# Reading a nanobody interface, mutation by mutation

The target was an inhibitor I9 domain-containing protein from Omphalotaceae, and the binder was a nanobody (VHH). All structures and binding outcomes here were estimated by computation, and none was measured.

Target sequence: MSNYIISFKDTATPEQIQEFQNEVTSGGGELKHTFKLNPGFSAKIQPQTLQAFKEKASLSDSIIASIEEDGVVTTQ

Starting nanobody: QVQLQESGGGLVAAGGSLRLSCAASGNTSGIHTMGWYRQAPGKERELVASITLLGVTNYADSVKGRFTISRDNAKNTVYLAMASLKPEDTAVYYCAALKKPVPNIAYITEDDWDYWGQGTQVTVSS

A model of the two together, with the target as the first chain:
Amino acid sequence: MSNYIISFKDTATPEQIQEFQNEVTSGGGELKHTFKLNPGFSAKIQPQTLQAFKEKASLSDSIIASIEEDGVVTTQ
Amino acid sequence: QVQLQESGGGLVAAGGSLRLSCAASGNTSGIHTMGWYRQAPGKERELVASITLLGVTNYADSVKGRFTISRDNAKNTVYLAMASLKPEDTAVYYCAALKKPVPNIAYITEDDWDYWGQGTQVTVSS
């Protein structure tokens, strides 16, 4: 179980973001931080839950902007 | 305020397959987790499988690899595809639903579920 940062598009509602947070904990993960300045959160996320998030992110009308492993720096 | 109706049970030969359905009706908004339990005569009701709103699943060890839970959120319906059935799978199968998310669905206990169906009999002949 690894730490991830889930970022959302500005179109995401607080209720939609809460649904993803609920899935983290229901899957046995752990919420770490909810961001104030940008819509998103960091969490420890189980592999099955992460796969579900990746599948949702691939949809054309997804509210997910990015999924990044915490502590892994990317230049992109 | 939520009614759960199971269907698809019956008599099947060992090695066969069945697909159970459970349709939720009434005030179904906010249902987060759905699941299947079973109870054989003289035994306690046991979890078979559960599935969250986004599709995170949990299975009892005795059914892993043979049973598949899925759901259609647009229809508020959960399914249990049962393959390679054994006589020990004979039981009444109950659908259950839970409106609030709970921490770690592997730890949901029978008393946590908000709604239960009436059950459908599955009988596997040898």
């Amino acid at each position: 179980m690894s730490n991830y940062i889930i970022s959302f598009k500005d179109t995401a509602t607080p209720e939609q973001i809460q649904e993803f947070q609920n899935e983290v904990t229901s899957g046995g993960g752990e919420l770490k931080h909810t961001f104030k300045l940008n819509p998103g959160f960091s969490a420890k996320i189980q592999p099955q839950t992460l796969q579900a998030f990746k599948e949702k992110a691939s949809l054309s009308d997804s509210i997910i902007a990015s999924i990044e492993e915490d502590g892994v720096v990317t230049t992109q | 305020q939520v009614q759960l109706q199971e269907s698809g049970g019956g008599l099947v030969a060992a090695g066969g397959s069945l697909r159970l359905s459970c349709a939720a009706s009434g005030n179904t908004s906010g249902i987060h987790t759905m699941g299947w339990y079973r109870q054989a005569p003289g035994k306690e009701r046991e979890l078979v499988a559960s599935i969250t709103l986004l599709g995170v699943t949990n299975y009892a060890d005795s059914v892993k690899g043979r049973f598949t839970i899925s759901r259609d959120n647009a229809k508020n319906t959960v399914y249990l595809a049962m393959a390679s059935l054994k006589p020990e799978d004979t039981a009444v199968y109950y659908c259950a639903a839970l409106k609030k998310p709970v921490p770690n669905i592997a730890y949901i206990t029978e008393d946590d579920w908000d709604y239960w169906g009436q059950g459908t009999q599955v009988t596997v002949s040898s």

Numbering runs sequentially along each chain rather than by an antibody scheme, and all mutations are in the nanobody.

The starting design sat against a mostly helical surface. Target Glu23 formed hydrogen bonds with nanobody His32 in CDR1, and with Thr52 and the backbones of Leu53 and Leu54 in CDR2. Further CDR2 contacts joined Leu54 to target Phe20 and Glu23, Val56 to target Thr49, and Thr57 to target Gln48. In CDR3, Pro101 rested on target Asn22 and Asn104 on target Gly28, while the backbones of Val102, Asn104 and Ile105 bonded to target Thr25 or Ser26.

## 1. Positions 56, 57 and 104

Combining p.Val56Leu, p.Thr57Phe and p.Asn104Arg sent computed binding sharply down from the start. No reliable pose emerged. All three side chains grew, and phenylalanine lacks the hydroxyl that Thr57 could offer target Gln48, so crowding or lost hydrogen bonding may have contributed.

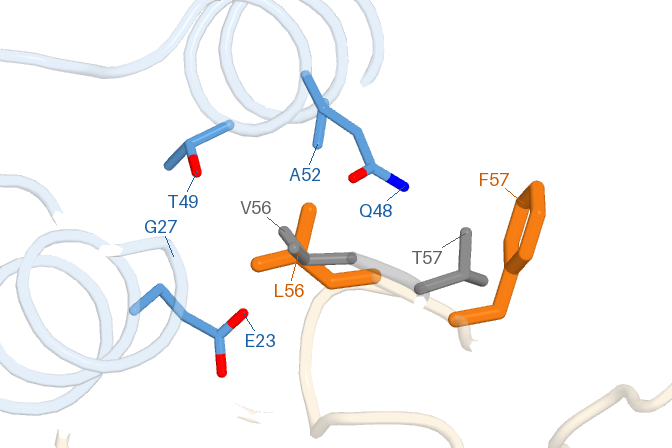
Nanobody p.Val56Leu and p.Thr57Phe near target Gln48 and Thr49, with old side chains gray, new ones orange and target residues blue. The close-ups each come from a single predicted structure, whose polar contacts are dashed; only those that persist from model to model count as bonds in the text.

## 2. Position 54

With p.Leu54Phe, the modelled interaction got much stronger. Phenylalanine kept leucine's packing on target Phe20 and Glu23 and its backbone bond to Glu23, while also reaching target Glu19, Phe53 and Lys56. The ring probably filled the space between these helical residues better, meeting both aromatic neighbours and the hydrocarbon stems of charged ones. Although nanobody Ile105 stopped packing on target Ser26, this became the best design so far.

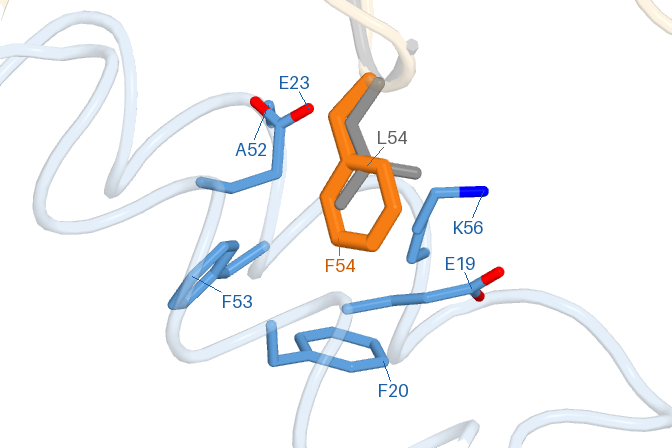
The p.Leu54Phe site among target Glu19, Phe20, Glu23, Phe53 and Lys56.

## 3. Positions 52, 56 and 102

A design with p.Thr52Ile, p.Val56Thr and p.Val102Leu greatly underperformed the Phe54 design in silico. Ile52 packed on target Glu23 and Ser26, but the Thr52 hydrogen bond to Glu23 was gone, as was the backbone bond from nanobody Leu53. Thr56 kept contact with target Gln48 but lost Thr49, and Leu102 retained the backbone bond to target Ser26. Nanobody Asn104 gained backbone bonds to target Thr25 and Ser26, which apparently could not offset the CDR2 losses.

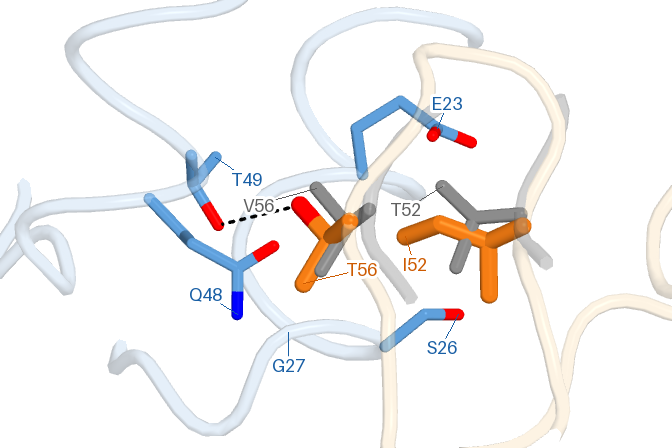
Mutations p.Thr52Ile and p.Val56Thr with target Glu23, Ser26, Gln48 and Thr49.

## 4. Position 54

On its own, p.Phe54Tyr was expected to reduce affinity greatly. The complex could no longer be modelled with confidence. Tyrosine adds only a hydroxyl, suggesting that the site beside target Phe20 and Phe53 lacked room or a bonding partner for a polar tip.

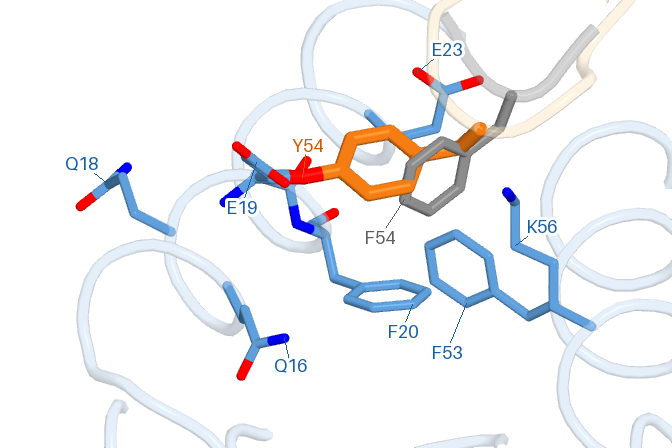
The p.Phe54Tyr site with target Glu19, Phe20, Glu23, Phe53 and Lys56.

## 5. Position 105

Computed binding went down with p.Ile105Asn. The backbone bond to target Ser26 vanished, and Asn105 only grazed target Gly29 and Glu30. Nanobody His32, Val102 and Asn104 found new packing, but CDR2 lost its contacts with target Glu19 and Thr49 and a hydrogen bond to Gln48. Isoleucine may have helped hold CDR3 in a shape that also kept CDR2 seated.

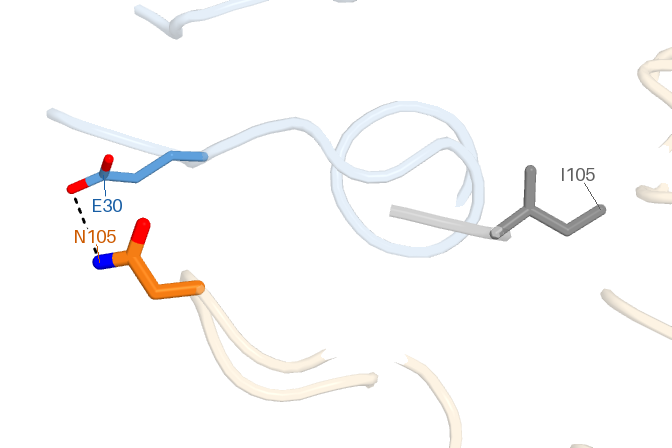
Mutation p.Ile105Asn near target Glu30, with the old binder laid onto the new pose.

## 6. Positions 54, 104 and 105

Together, p.Phe54Asn, p.Asn104Ser and p.Ile105Val made the modelled interaction far weaker. No placement was convincing. Exchanging the ring for a small polar amide plausibly emptied the space beside target Phe20, though the shortened CDR3 side chains near target Ser26 and Gly28 could also have mattered.

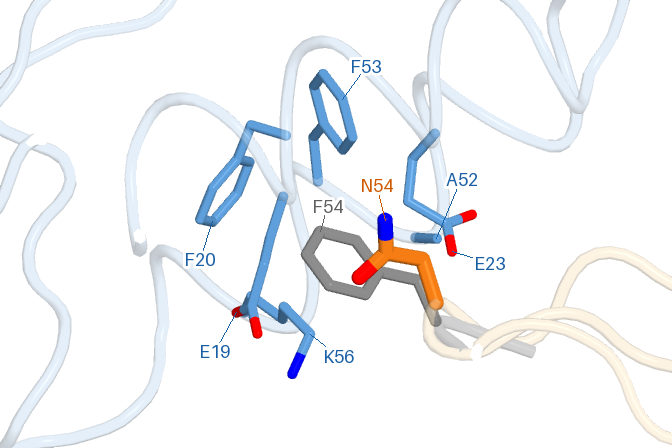
Mutation p.Phe54Asn near target Phe20, Glu23 and Phe53, with the variant laid onto the earlier design's pose.

## 7. Positions 53, 54 and 57

The CDR2 mutations p.Leu53Gly, p.Phe54Lys and p.Thr57Leu were predicted to reduce affinity steeply. The binding mode was left uncertain. Glycine may have loosened the backbone facing target Glu23, lysine put a charge in place of the ring, and leucine removed the hydroxyl near target Gln48. Their effects could not be separated.

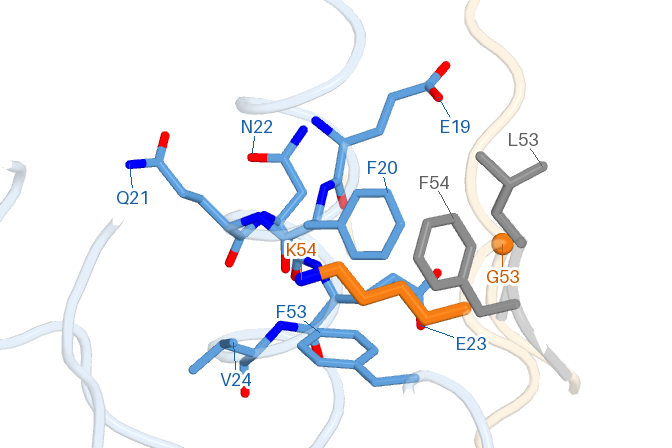
Mutations p.Leu53Gly and p.Phe54Lys near target Glu19, Phe20 and Glu23, with the variant laid onto the earlier design's pose.

## 8. Positions 32, 103 and 111

With p.His32Asn, p.Pro103Asp and p.Asp111Gly, computed binding went up substantially. Asn32 gave up the hydrogen bond to target Glu23, Asp103 only brushed target Thr25 and Ser26, much as proline had, and position 111 had no lasting target contact before or after. Nanobody Val102 gained packing on target Ser26.

These contacts hardly explain so large a gain, and no single mutation can be credited. All three joined Phe54 in the best design so far, the basis for what followed.

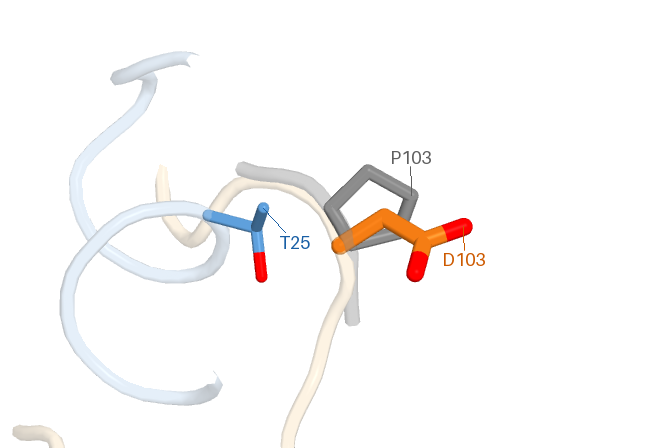
The p.Pro103Asp site beside target Thr25.

## 9. Positions 53, 103 and 105

Adding p.Leu53Met, p.Asp103Asn and p.Ile105Leu weakened the modelled interaction. Met53 matched leucine's packing on target Glu19 and backbone bond to Glu23, and Leu105 kept the backbone bond to target Ser26. However, Asn103 skimmed only target Thr25, and nanobody Val102 stopped packing on target Ser26. Even conservative changes may have nudged CDR3 out of its fit.

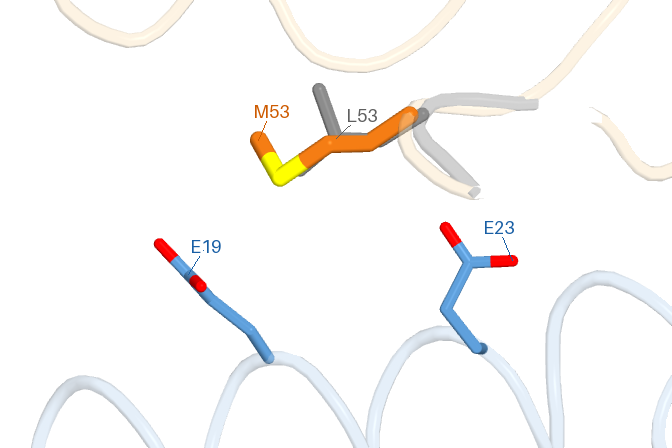
The p.Leu53Met site beside target Glu19 and Glu23.

## 10. Position 54

The single mutation p.Phe54Val fell far short of the best design so far in silico. It yielded no trustworthy pose. Valine is hydrophobic but short, and probably could not span the gap from target Phe20 to Phe53 and Lys56.

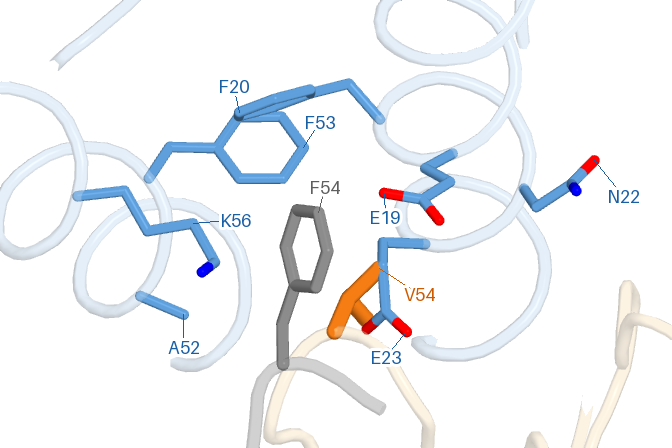
Mutation p.Phe54Val near target Phe20, Phe53 and Lys56, with the variant laid onto the earlier design's pose.

## 11. Position 105

Introducing p.Ile105Phe lowered computed binding markedly. Phe105 made no consistent target contact, losing the backbone bond to target Ser26, although nanobody Thr33 gained a bond to that serine. As with Asn105, CDR2 lost contacts to target Glu19, Gln48 and Thr49. Since a polar and an aromatic replacement did similar damage, isoleucine's shape seemed to matter as well as its hydrophobicity.

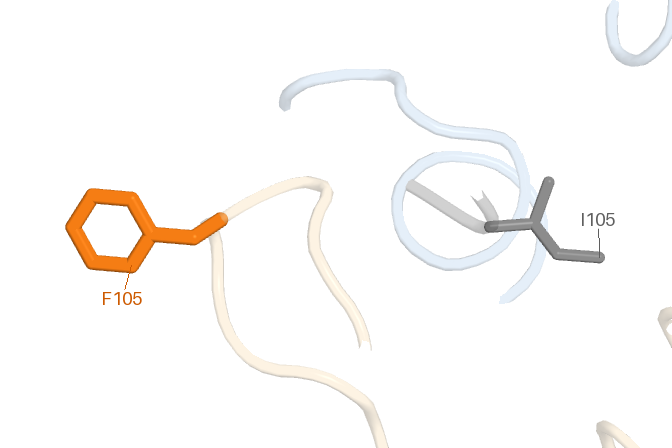
Mutation p.Ile105Phe, with the old binder laid onto the new pose and no target residue close enough to draw.

## 12. Positions 53, 57 and 101

A large drop in predicted affinity followed p.Leu53Asp, p.Thr57Ile and p.Pro101Ile. The nanobody could not be placed reliably. Aspartate may have been repelled by target Glu19 and Glu23, while the isoleucines removed a hydroxyl near target Gln48 and the rigid proline that lay on target Asn22.

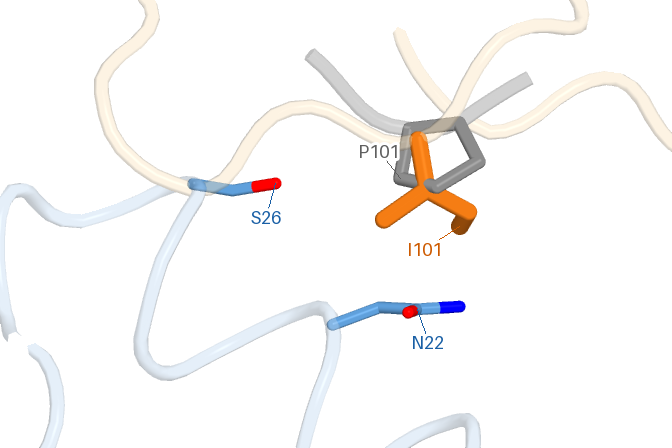
Mutation p.Pro101Ile near target Asn22 and Ser26, with the variant laid onto the earlier design's pose.

## 13. Positions 57, 101 and 104

The modelled interaction got much weaker with p.Thr57Asn, p.Pro101Arg and p.Asn104Ser. Asn57 lost the hydrogen bonds to target Gln48, Arg101 scarcely met target Asn22, and Ser104 left target Gly28 to graze Thr25. The pose moved, separating nanobody Val56 from target Thr49 and nanobody Val102 from target Ser26. Keeping position 57 polar did not preserve its bonds in this combination.

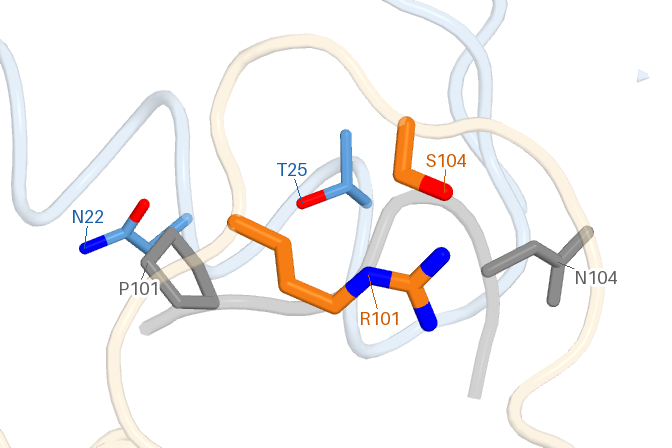
Mutations p.Pro101Arg and p.Asn104Ser near target Asn22 and Thr25, with the old binder laid onto the new pose.

## 14. Positions 54, 55 and 103

Bringing together p.Phe54Tyr, p.Gly55Gln and p.Asp103Gly drove computed binding far down. No dependable complex was obtained. Gly55 and Asp103 had made only glancing contacts, with target Gln48 and with target Thr25 and Ser26 respectively. Tyrosine had already been damaging alone and may have sufficed here, though adding or removing glycine can also reshape a loop.

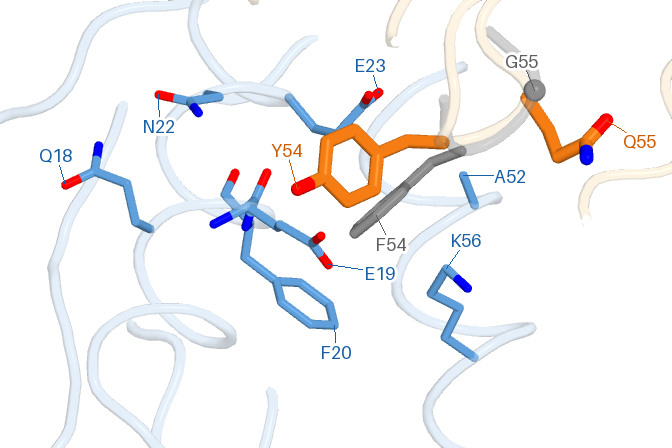
Mutations p.Phe54Tyr and p.Gly55Gln near target Glu19, Phe20 and Lys56, with the variant laid onto the earlier design's pose.

## 15. Positions 54, 101 and 102

The design carrying p.Phe54Leu, p.Pro101His and p.Val102Tyr underperformed heavily in silico. Its pose was unresolved. Leucine presumably surrendered the ring's extra reach, but it had supported a pose in the starting design. The bulkier CDR3 residues, replacing those packed on target Asn22 and Ser26, therefore probably contributed too.

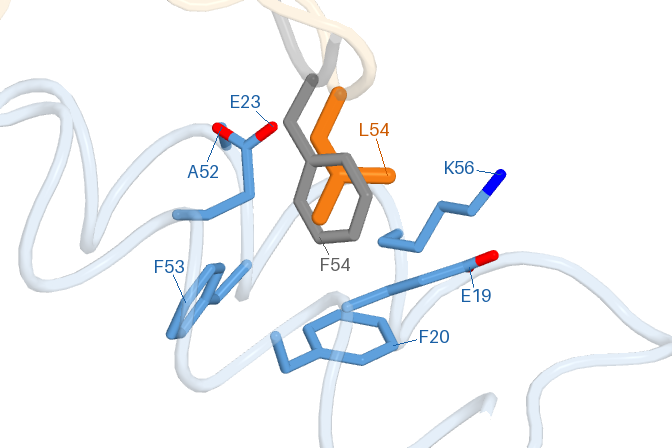
The p.Phe54Leu site with target Phe20, Glu23, Phe53 and Lys56.

## 16. Positions 102, 103 and 105

In CDR3, p.Val102Thr, p.Asp103Tyr and p.Ile105Gln were expected to reduce affinity considerably. Thr102 bonded through its backbone to target Thr25, abandoning valine's bond and packing at Ser26. Tyr103 stayed peripheral, and Gln105 kept the backbone bond to target Ser26. The pose shifted and nanobody Val56 left target Thr49, again suggesting that CDR3 influenced how CDR2 sat.

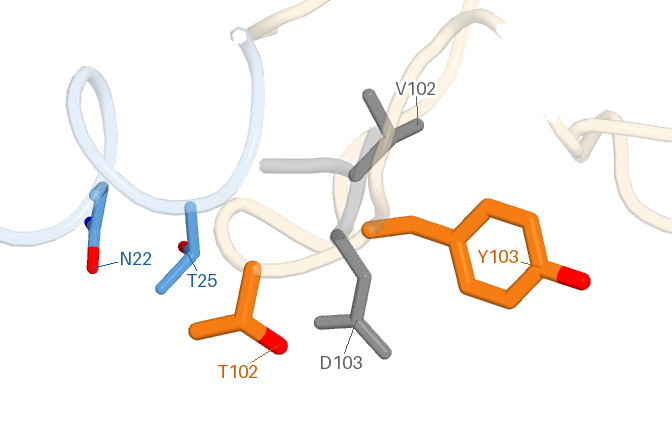
Mutations p.Val102Thr and p.Asp103Tyr near target Asn22 and Thr25, with the old binder laid onto the new pose.

## 17. Position 54

Tried alone on the background containing Asn32, Asp103 and Gly111, p.Phe54Tyr made the modelled interaction far weaker. Once more there was no credible pose, supporting the inference that the hydroxyl suited this site poorly on either background.

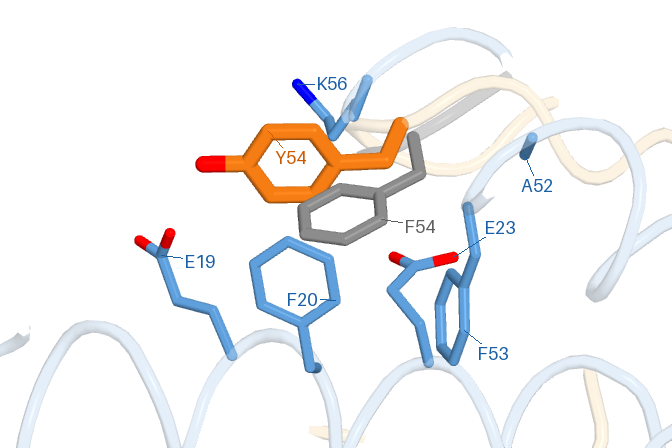
Mutation p.Phe54Tyr near target Phe20, Phe53 and Lys56, with the variant laid onto the earlier design's pose.

## What this target wants from a binder

Design 8 was the best overall, carrying p.His32Asn, p.Leu54Phe, p.Pro103Asp and p.Asp111Gly. It far outperformed the start in silico, with a confidently predicted interface.

Final nanobody: QVQLQESGGGLVAAGGSLRLSCAASGNTSGINTMGWYRQAPGKERELVASITLFGVTNYADSVKGRFTISRDNAKNTVYLAMASLKPEDTAVYYCAALKKPVDNIAYITEGDWDYWGQGTQVTVSS

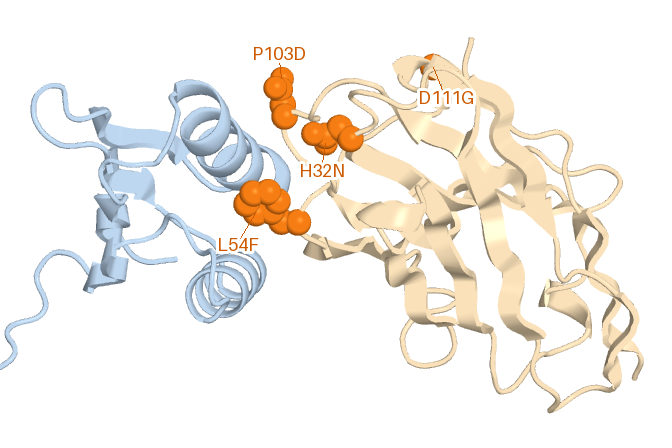
The whole final complex, with the target pale blue, the nanobody pale orange and side chains that differ from the start as orange spheres.

The predictions most clearly favor phenylalanine at nanobody position 54, packed among target Glu19, Phe20, Glu23, Phe53 and Lys56. Leucine, valine and tyrosine each did much worse in direct comparisons.

Around that ring, they favor Thr52 and the backbone of positions 53 and 54 bonding to target Glu23, nonpolar Leu53 and Val56 packing on target Glu19 and Thr49 respectively, and Thr57 bonding to target Gln48. In CDR3, they favor compact Pro101 on target Asn22, Asn104 on target Gly28, and branched, nonpolar Val102 and Ile105 with their backbones bonded to target Ser26. Apart from positions 54 and 105, these preferences rest on combined mutations and are less certain. Asn32, Asp103 and Gly111 are supported only as a set.

The predictions argue against shrinking position 54 or making it polar, putting asparagine or phenylalanine at 105 and, more tentatively, removing the hydroxyls at 52 and 57 or placing an acid at 53.